# Side-chain substitutions in a nanobody against a Photobacterium PRD domain-containing protein

The target was a PRD domain-containing protein from Photobacterium, possibly a single domain of it.

Target sequence: MKERLTLLQQTKVISHEASQATETAIGLIIQQLAISQDNDQFQMAMTHFARAYDRIKNGIPVAEGLDQDILDEIMKDNTYEFVLKLNQAITDKVGLFDVPVAENSFFISNLFSLCQACPTKEEAC

Starting nanobody, numbered sequentially rather than by an antibody scheme: EVQLLESGGGLVQPGGSLRLSCAASGFTDGVLVDYWVRQAPGKGPEWVSTINGRNGNTYYADSVKGRFTISRDNSKNTLYLQMNSLRAEDTAVYYCAKLVERRHYVYLEYRGQGTLVTVSS

Predicted structure:
């Protein structure tokens, strides 16, 4: 994953700040989840985070979020409160305040999908 | 679905030149980067060169700067790597790759099967 972030930063696809923020997010996620940084879903989720970080910081967030029916199913799942707390910890740590609803829906969806792909460390311990 | 096919590899003497091609088929909108990676026997993958998909700017690893040139022909949907002043240490399987963004939240990486470059006397 670090190699992909380096590539994207060097080629100016993401900002230096987005690269740093994404490394912080990775650290928080791997503390909570037993997921490999080589996992394709993890790499997609972190690439999205880096690109979304720049959109939010530049004031050009996406207009449309995740399908409400899909989001409603996520919100009913018993892992939702864990996902919400993890998402809040990440956005607080990287200085993303007042994340637009549309962007935040994709952050939550990506974290939810990572949780479904592997058990949390708290559940395994 | 994008499929990538590399060609142009082979045996060449030190100091020689080769041009690698990477023909893409399928959907090619939303490319963030096109890039080349190589893997020498017994080593991990090494990034070689990248084109930014939006602005067309090019980037190179220090080990190949001044000797290799990446280019793209959009009319043929083909990525190229011109390799000059080849050295034994350039011997590797060369892979082209694309990182694609769809609808701002889907990110997909495509990689070809690779083409072998051997630089030997």
């Amino acid at each position: 994953m670090k190699e992909r972030l380096t590539l994207l930063q060097q080629t100016k696809v993401i900002s230096h700040e987005a690269s740093q923020a994404t490394e912080t997010a990775i650290g928080l996620i791997i503390q909570q989840l037993a997921i490999s940084q080589d996992n394709d879903q993890f790499q997609m989720a972190m690439t999205h985070f880096a690109r979304a970080y720049d959109r939010i910081k530049n004031g050009i967030p996406v207009a449309e979020g995740l399908d409400q029916d899909i989001l409603d199913e996520i919100m009913k799942d018993n892992t939702y409160e864990f996902v919400l707390k993890l998402n809040q910890a990440i956005t607080d740590k990287v200085g993303l305040f007042d994340v637009p609803v549309a962007e935040n829906s994709f952050f939550i969806s990506n974290l939810f999908s990572l949780c479904q792909a592997c058990p949390t460390k708290e559940e395994a311990c | 679905e994008v499929q990538l096919l590399e060609s142009g590899g082979g045996l060449v003497q030190p100091g020689g030149s080769l041009r690698l091609s990477c023909a893409a088929s399928g959907f090619t909108d939303g490319v963030l980067v096109d890039y080349w990676v190589r893997q020498a026997p017994g080593k991990g993958p090494e990034w070689v060169s990248t084109i930014n998909g939006r602005n067309g700017n090019t980037y190179y690893a220090d080990s190949v700067k001044g000797r290799f040139t990446i280019s793209r022909d959009n009319s043929k949907n083909t990525l190229y790597l011109q390799m000059n002043s080849l050295r034994a240490e350039d011997t590797a399987v060369y892979y082209c790759a694309k990182l694609v963004e769809r609808r701002h939240y889907v990110y997909l990486e495509y990689r070809g099967q690779g083409t072998l470059v051997t630089v030997s006397s």

Nothing was measured in a lab: the structures were predicted, and each effect was judged by the prediction model's score for the interface.

## Step 1: Tyr105Met

Tyr105, in the binder's CDR3, rested against target Phe106. Replacing it with methionine was predicted to be harmful, so the starting design remained the current lead. The variant could not be placed on the target with confidence. Methionine is hydrophobic but flexible, and it probably made a poor substitute for a flat ring beside an aromatic partner.

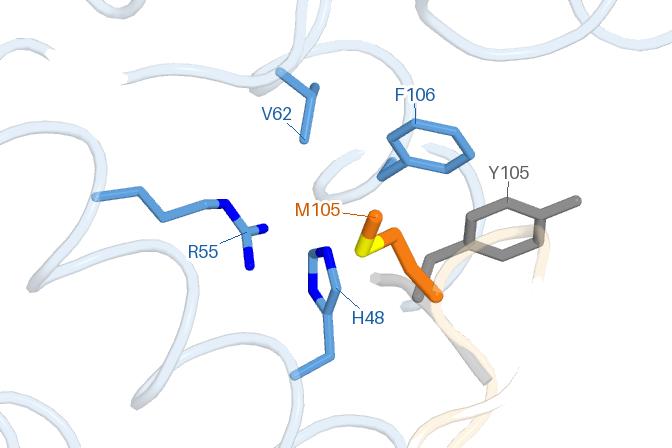
Tyr105Met, with the old side chain in gray, the new one in orange, and target His48, Arg55, Val62 and Phe106 in blue. Dashes in these pictures mark polar contacts in a single prediction; the text counts only contacts that most of the models share.

## Step 2: Leu99Val

Leu99 in CDR3 only grazed target Arg4 and Leu8 before it was shortened to valine. The result was a large predicted loss, and leucine was kept. No reliable binding mode emerged. Such light contacts do not explain so large an effect, but leucine may have supported the base of CDR3 in a way that a shorter, beta-branched side chain could not.

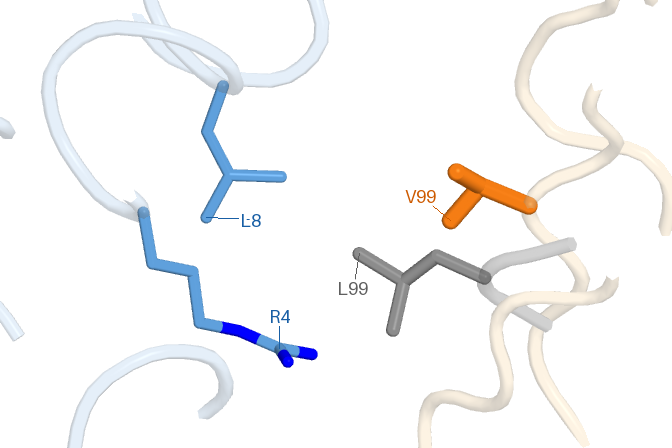
Leu99Val beside target Arg4 and Leu8.

## Step 3: Tyr107Pro

Tyr107 in CDR3 lay across a helical patch of the target formed by Met44, Thr47, His48 and Arg51. Proline in its place was predicted to be advantageous, and this variant became the current lead.

Pro107 still met target Met44, Thr47 and His48, though not Arg51. Nearby, binder Glu101 gained a salt bridge to target Arg55, and binder Tyr105 traded target Phe106 for Arg55 and Val62. Proline is compact and restricts the backbone, so it may have let the loop settle more comfortably against the helix.

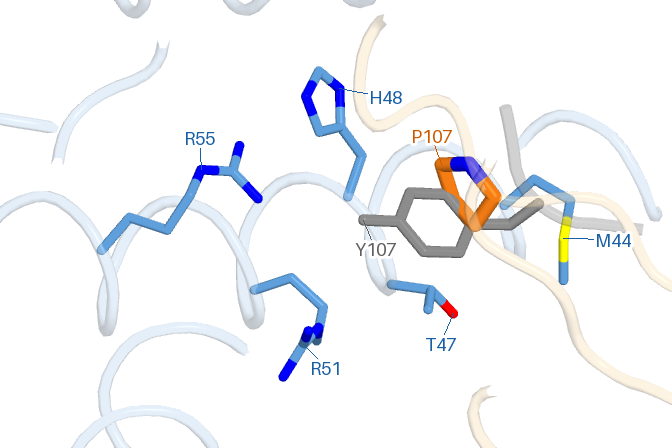
Tyr107Pro with target Met44, Thr47, His48, Arg51 and Arg55.

## Step 4: Glu109Phe

In the current lead, CDR3 residue Glu109 formed a salt bridge with target Arg4 and leaned on target Met44. Changing it to phenylalanine was predicted to diminish binding sharply, and the substitution was dropped. The modelled complex was too uncertain to read contacts from. A phenyl ring can suit a methionine neighbour, but here it added bulk and removed the charge facing the arginine, either of which could have hurt.

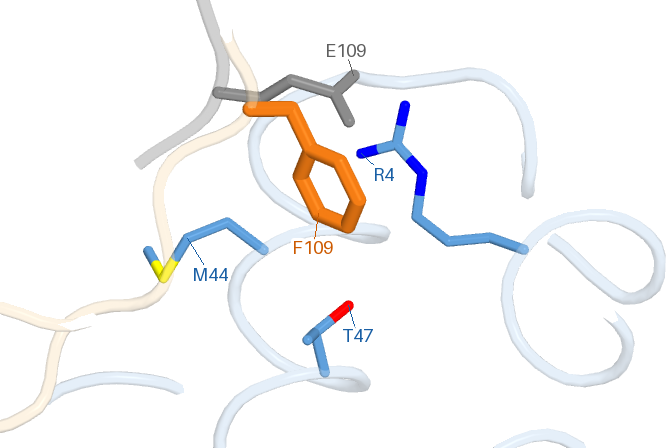
Glu109Phe near target Arg4, Met44 and Thr47.

## Step 5: Leu99Asn

Binder Leu99, which by now sat against target Met44, was exchanged for asparagine. This variant was far inferior by the score, and the current lead stood. There was no trustworthy placement to inspect. Asparagine branches much as leucine does but ends in a polar amide, which suggested that the position needed nonpolar character as well as reach.

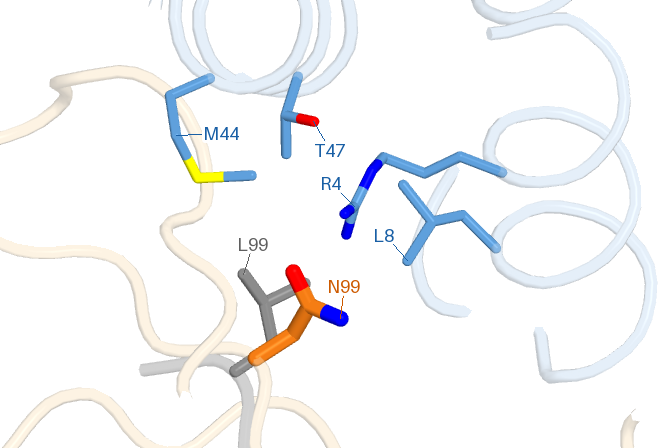
Leu99Asn laid onto the earlier design's pose, with target Arg4, Leu8, Met44 and Thr47.

## Step 6: Leu32Trp

Leu32 in CDR1 touched target Val13, in a loop, and target Arg51, in a helix. Enlarging it to tryptophan was predicted to be very damaging, so leucine stayed. The prediction did not settle on a dependable complex. The indole ring was plausibly too large for the space between those two parts of the target.

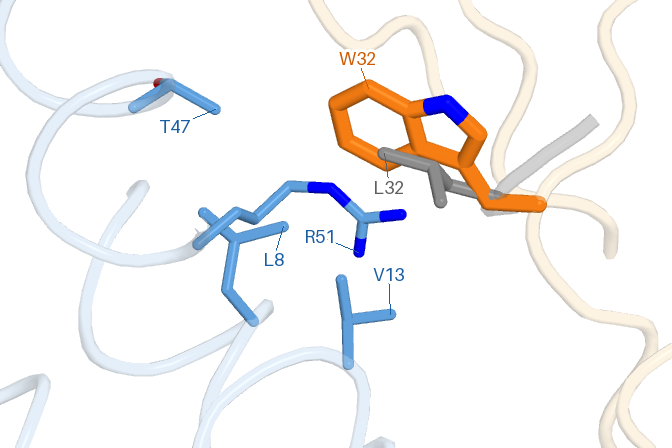
Leu32Trp among target Leu8, Val13, Thr47 and Arg51.

## Step 7: Leu108Phe

Leu108 in CDR3 made only glancing contact with target Met44. Phenylalanine here was predicted to be helpful, and it joined Pro107 in the current lead. The new ring also just brushed Met44, so the contacts did not account for the gain. An effect on the shape of CDR3 itself was one possibility.

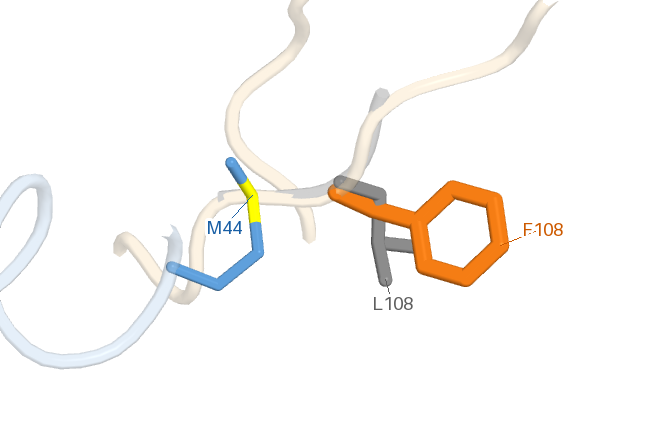
Leu108Phe next to target Met44.

## Step 8: Leu32Glu

Binder Leu32, still in contact with target Val13 and Arg51, was changed to glutamate. A large predicted loss followed, and the substitution was not carried forward. The variant's position on the target was uncertain. Although an acid might seem a natural partner for Arg51, it would also put a charge beside the nonpolar Val13. Together with step 6, this pointed to a need for a medium-sized hydrophobic residue.

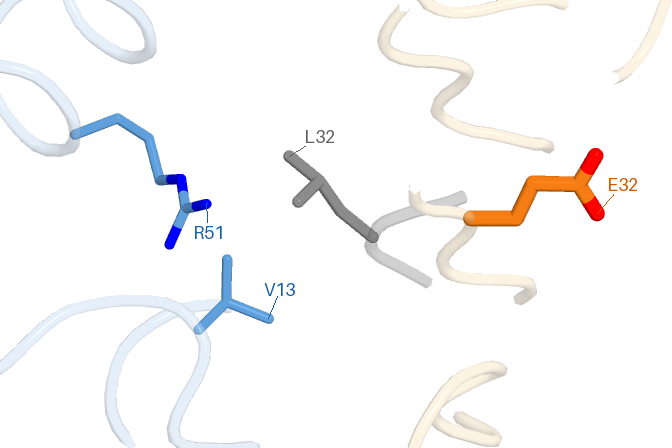
Leu32Glu laid onto the earlier design's pose, with target Val13 and Arg51.

## Step 9: Pro107Tyr

Binder Pro107, then resting on target Thr47 and His48, was returned to tyrosine with Phe108 in place. The reversal was predicted to be strongly harmful, and proline was retained.

Tyrosine contacted target Met44, Thr47 and His48, and binder Tyr105 regained target Phe106. However, binder Glu101 lost its salt bridge to target Arg55, and binder Glu109 lost touch with Met44. This partly mirrored step 3 and suggested that the larger ring made its own contacts at its neighbours' expense.

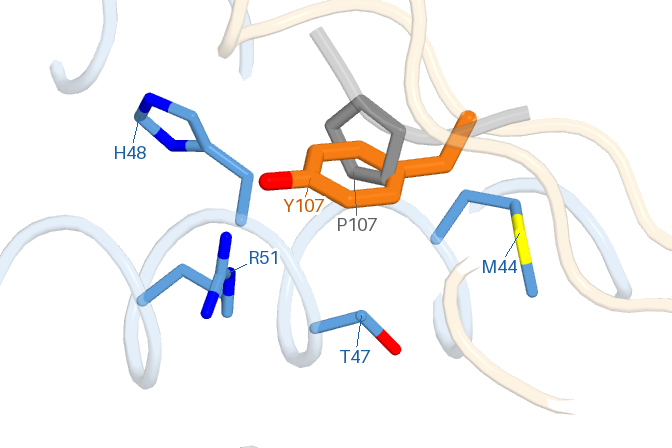
Pro107Tyr with target Met44, Thr47, His48 and Arg51.

## Step 10: Tyr105Glu

Binder Tyr105 now lay against target Arg55 and Val62. With glutamate there, the design was inferior by the score, and tyrosine was kept.

Glu105 only skimmed target His48 and formed no salt bridge with Arg55. New packing of binder Glu101 against target Arg51, and of binder Val106 against target Met44, did not make up the difference. Since methionine had also been a predicted loss, the broad ring of tyrosine seemed to be the useful feature.

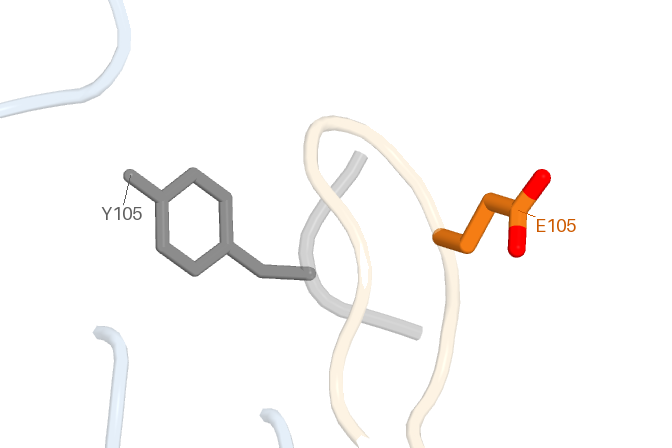
Tyr105Glu with the old binder laid onto the new pose, where no target residue was close enough to draw.

## Step 11: Glu109Gly

Binder Glu109, paired with target Arg4 and touching target Met44, was cut back to glycine. This was predicted to be highly damaging, leaving the current lead unchanged. No credible arrangement of the two proteins was found. Glycine offers neither charge nor a packing surface, and it may also have loosened the backbone. With both a large and a tiny replacement faring badly, the missing carboxylate looked like the common cause.

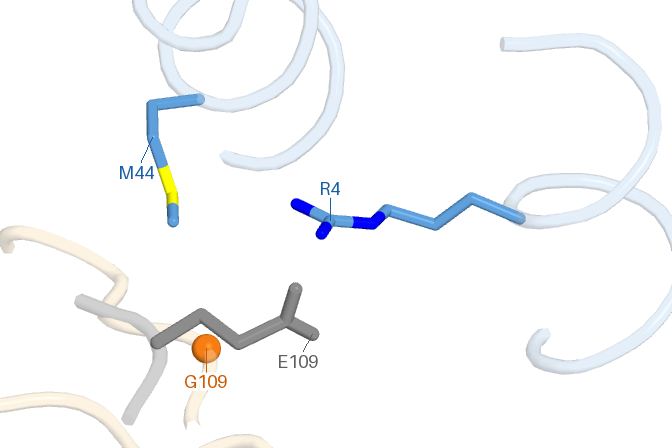
Glu109Gly beside target Arg4 and Met44.

## Step 12: Phe108Val

Binder Phe108, in marginal contact with target Met44, was replaced by valine. The substitution was predicted to be tolerated, scoring about the same, and the current lead kept phenylalanine.

Valine touched Met44 just as lightly, while binder His104 gained a hydrogen bond to the backbone of target Glu64. An aromatic ring was apparently not required at 108, and the contacts left it unclear why leucine had done less well.

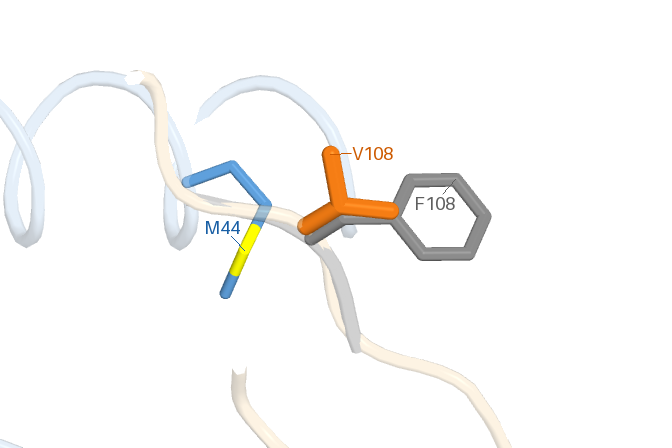
Phe108Val next to target Met44.

## Step 13: Tyr59His

Tyr59 in CDR2 sat against target Thr11. Histidine at this position was predicted to boost binding, and it was carried forward with Pro107 and Phe108.

His59 lay against target Leu7 and Gln10 instead. Binder Tyr35 gained a hydrogen bond to target Arg4, and the binder's framework residue Trp47 picked up target Glu3 and Arg4. The smaller ring may have allowed this face of the nanobody to sit closer along the target's N-terminal helix.

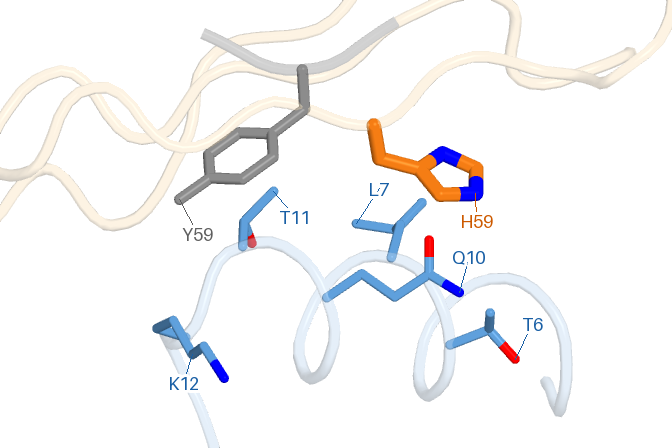
Tyr59His with target Thr6, Leu7, Gln10, Thr11 and Lys12.

## Step 14: Pro107Tyr

Binder Pro107, still on target Thr47 and His48, was changed to tyrosine again, this time alongside His59. The variant was far inferior by the score, so proline remained.

Tyrosine covered target Met44, Thr47, His48 and Arg51, while binder Asn52 gained packing against target Thr11 and binder Tyr105 against target Phe106. In exchange, binder His104 lost Phe106, and the hydrogen bond from binder Tyr35 to target Arg4 disappeared. As in step 9, a wider footprint at 107 seemed to disturb the fit elsewhere.

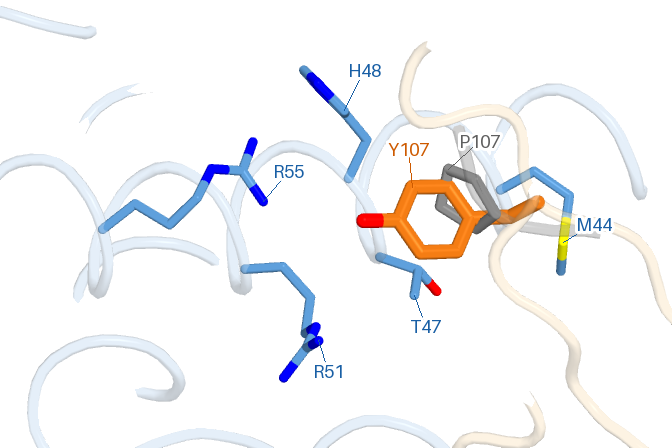
Pro107Tyr with target Met44, Thr47, His48, Arg51 and Arg55.

## Step 15: Glu109Gln

Binder Glu109, with its salt bridge to target Arg4 and its contact with target Met44, was changed to glutamine, which is similar in shape but uncharged. The outcome was a large predicted loss, and glutamate was kept.

Gln109 still touched Met44 and hydrogen-bonded to Arg4, and binder Pro107 gained contact with Met44. The salt bridge was gone, however, as was the bond from binder Tyr35 to Arg4. Because size hardly changed, this was the clearest sign that the negative charge itself mattered, in agreement with the phenylalanine and glycine variants.

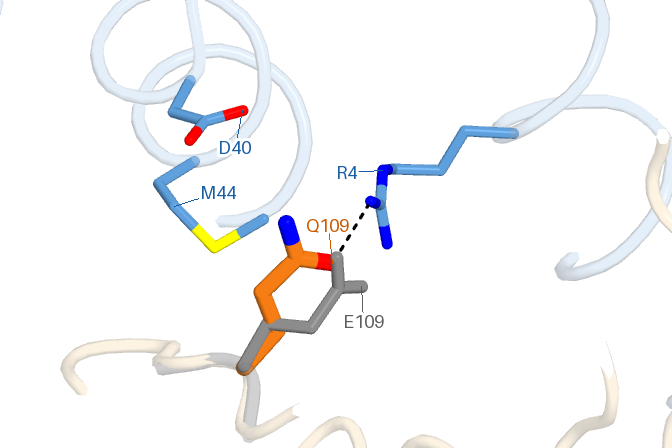
Glu109Gln near target Arg4, Asp40 and Met44.

## The best design and what the predictions favored

The best design carried Tyr59His, Tyr107Pro and Leu108Phe. It was far superior to the start by the score, and its interface was predicted with confidence.

Final sequence: EVQLLESGGGLVQPGGSLRLSCAASGFTDGVLVDYWVRQAPGKGPEWVSTINGRNGNTHYADSVKGRFTISRDNSKNTLYLQMNSLRAEDTAVYYCAKLVERRHYVPFEYRGQGTLVTVSS

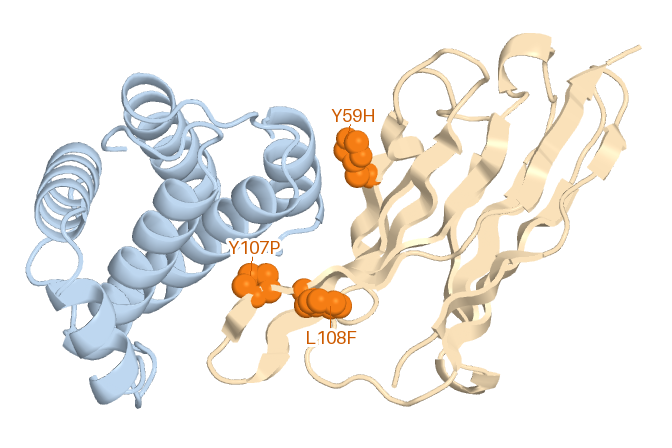
The whole final complex, with the target in pale blue, the binder in pale orange and the side chains that differ from the start as orange spheres.

Along the target's N-terminal helix, the predictions favored a negative charge at binder position 109, facing target Arg4, and histidine over tyrosine at 59, against target Leu7 and Gln10. Binder Tyr35, Trp47, Thr50, Asn52, Asn55 and Asn57 completed this side of the modelled interface, though none was varied.

Against the target's stretch from Met44 to Arg55, they favored a compact proline at binder position 107 and an aromatic tyrosine at 105. Leucine was preferred both at 99, beside target Met44, and at 32, between target Val13 and Arg51. Binder Glu101 paired with target Arg51 and binder His104 met target Phe106, but neither was tested. Binder position 108 was more forgiving, accepting phenylalanine or valine.

The changes to avoid, by these predictions, were removing the charge at 109, restoring tyrosine at 107, giving up the ring at 105, adding bulk or an acid at 32, and making 99 shorter or polar. Neither a nearby arginine nor a longer set of contacts guaranteed a predicted gain, and the favored side chains appeared to be those that let their neighbours fit too.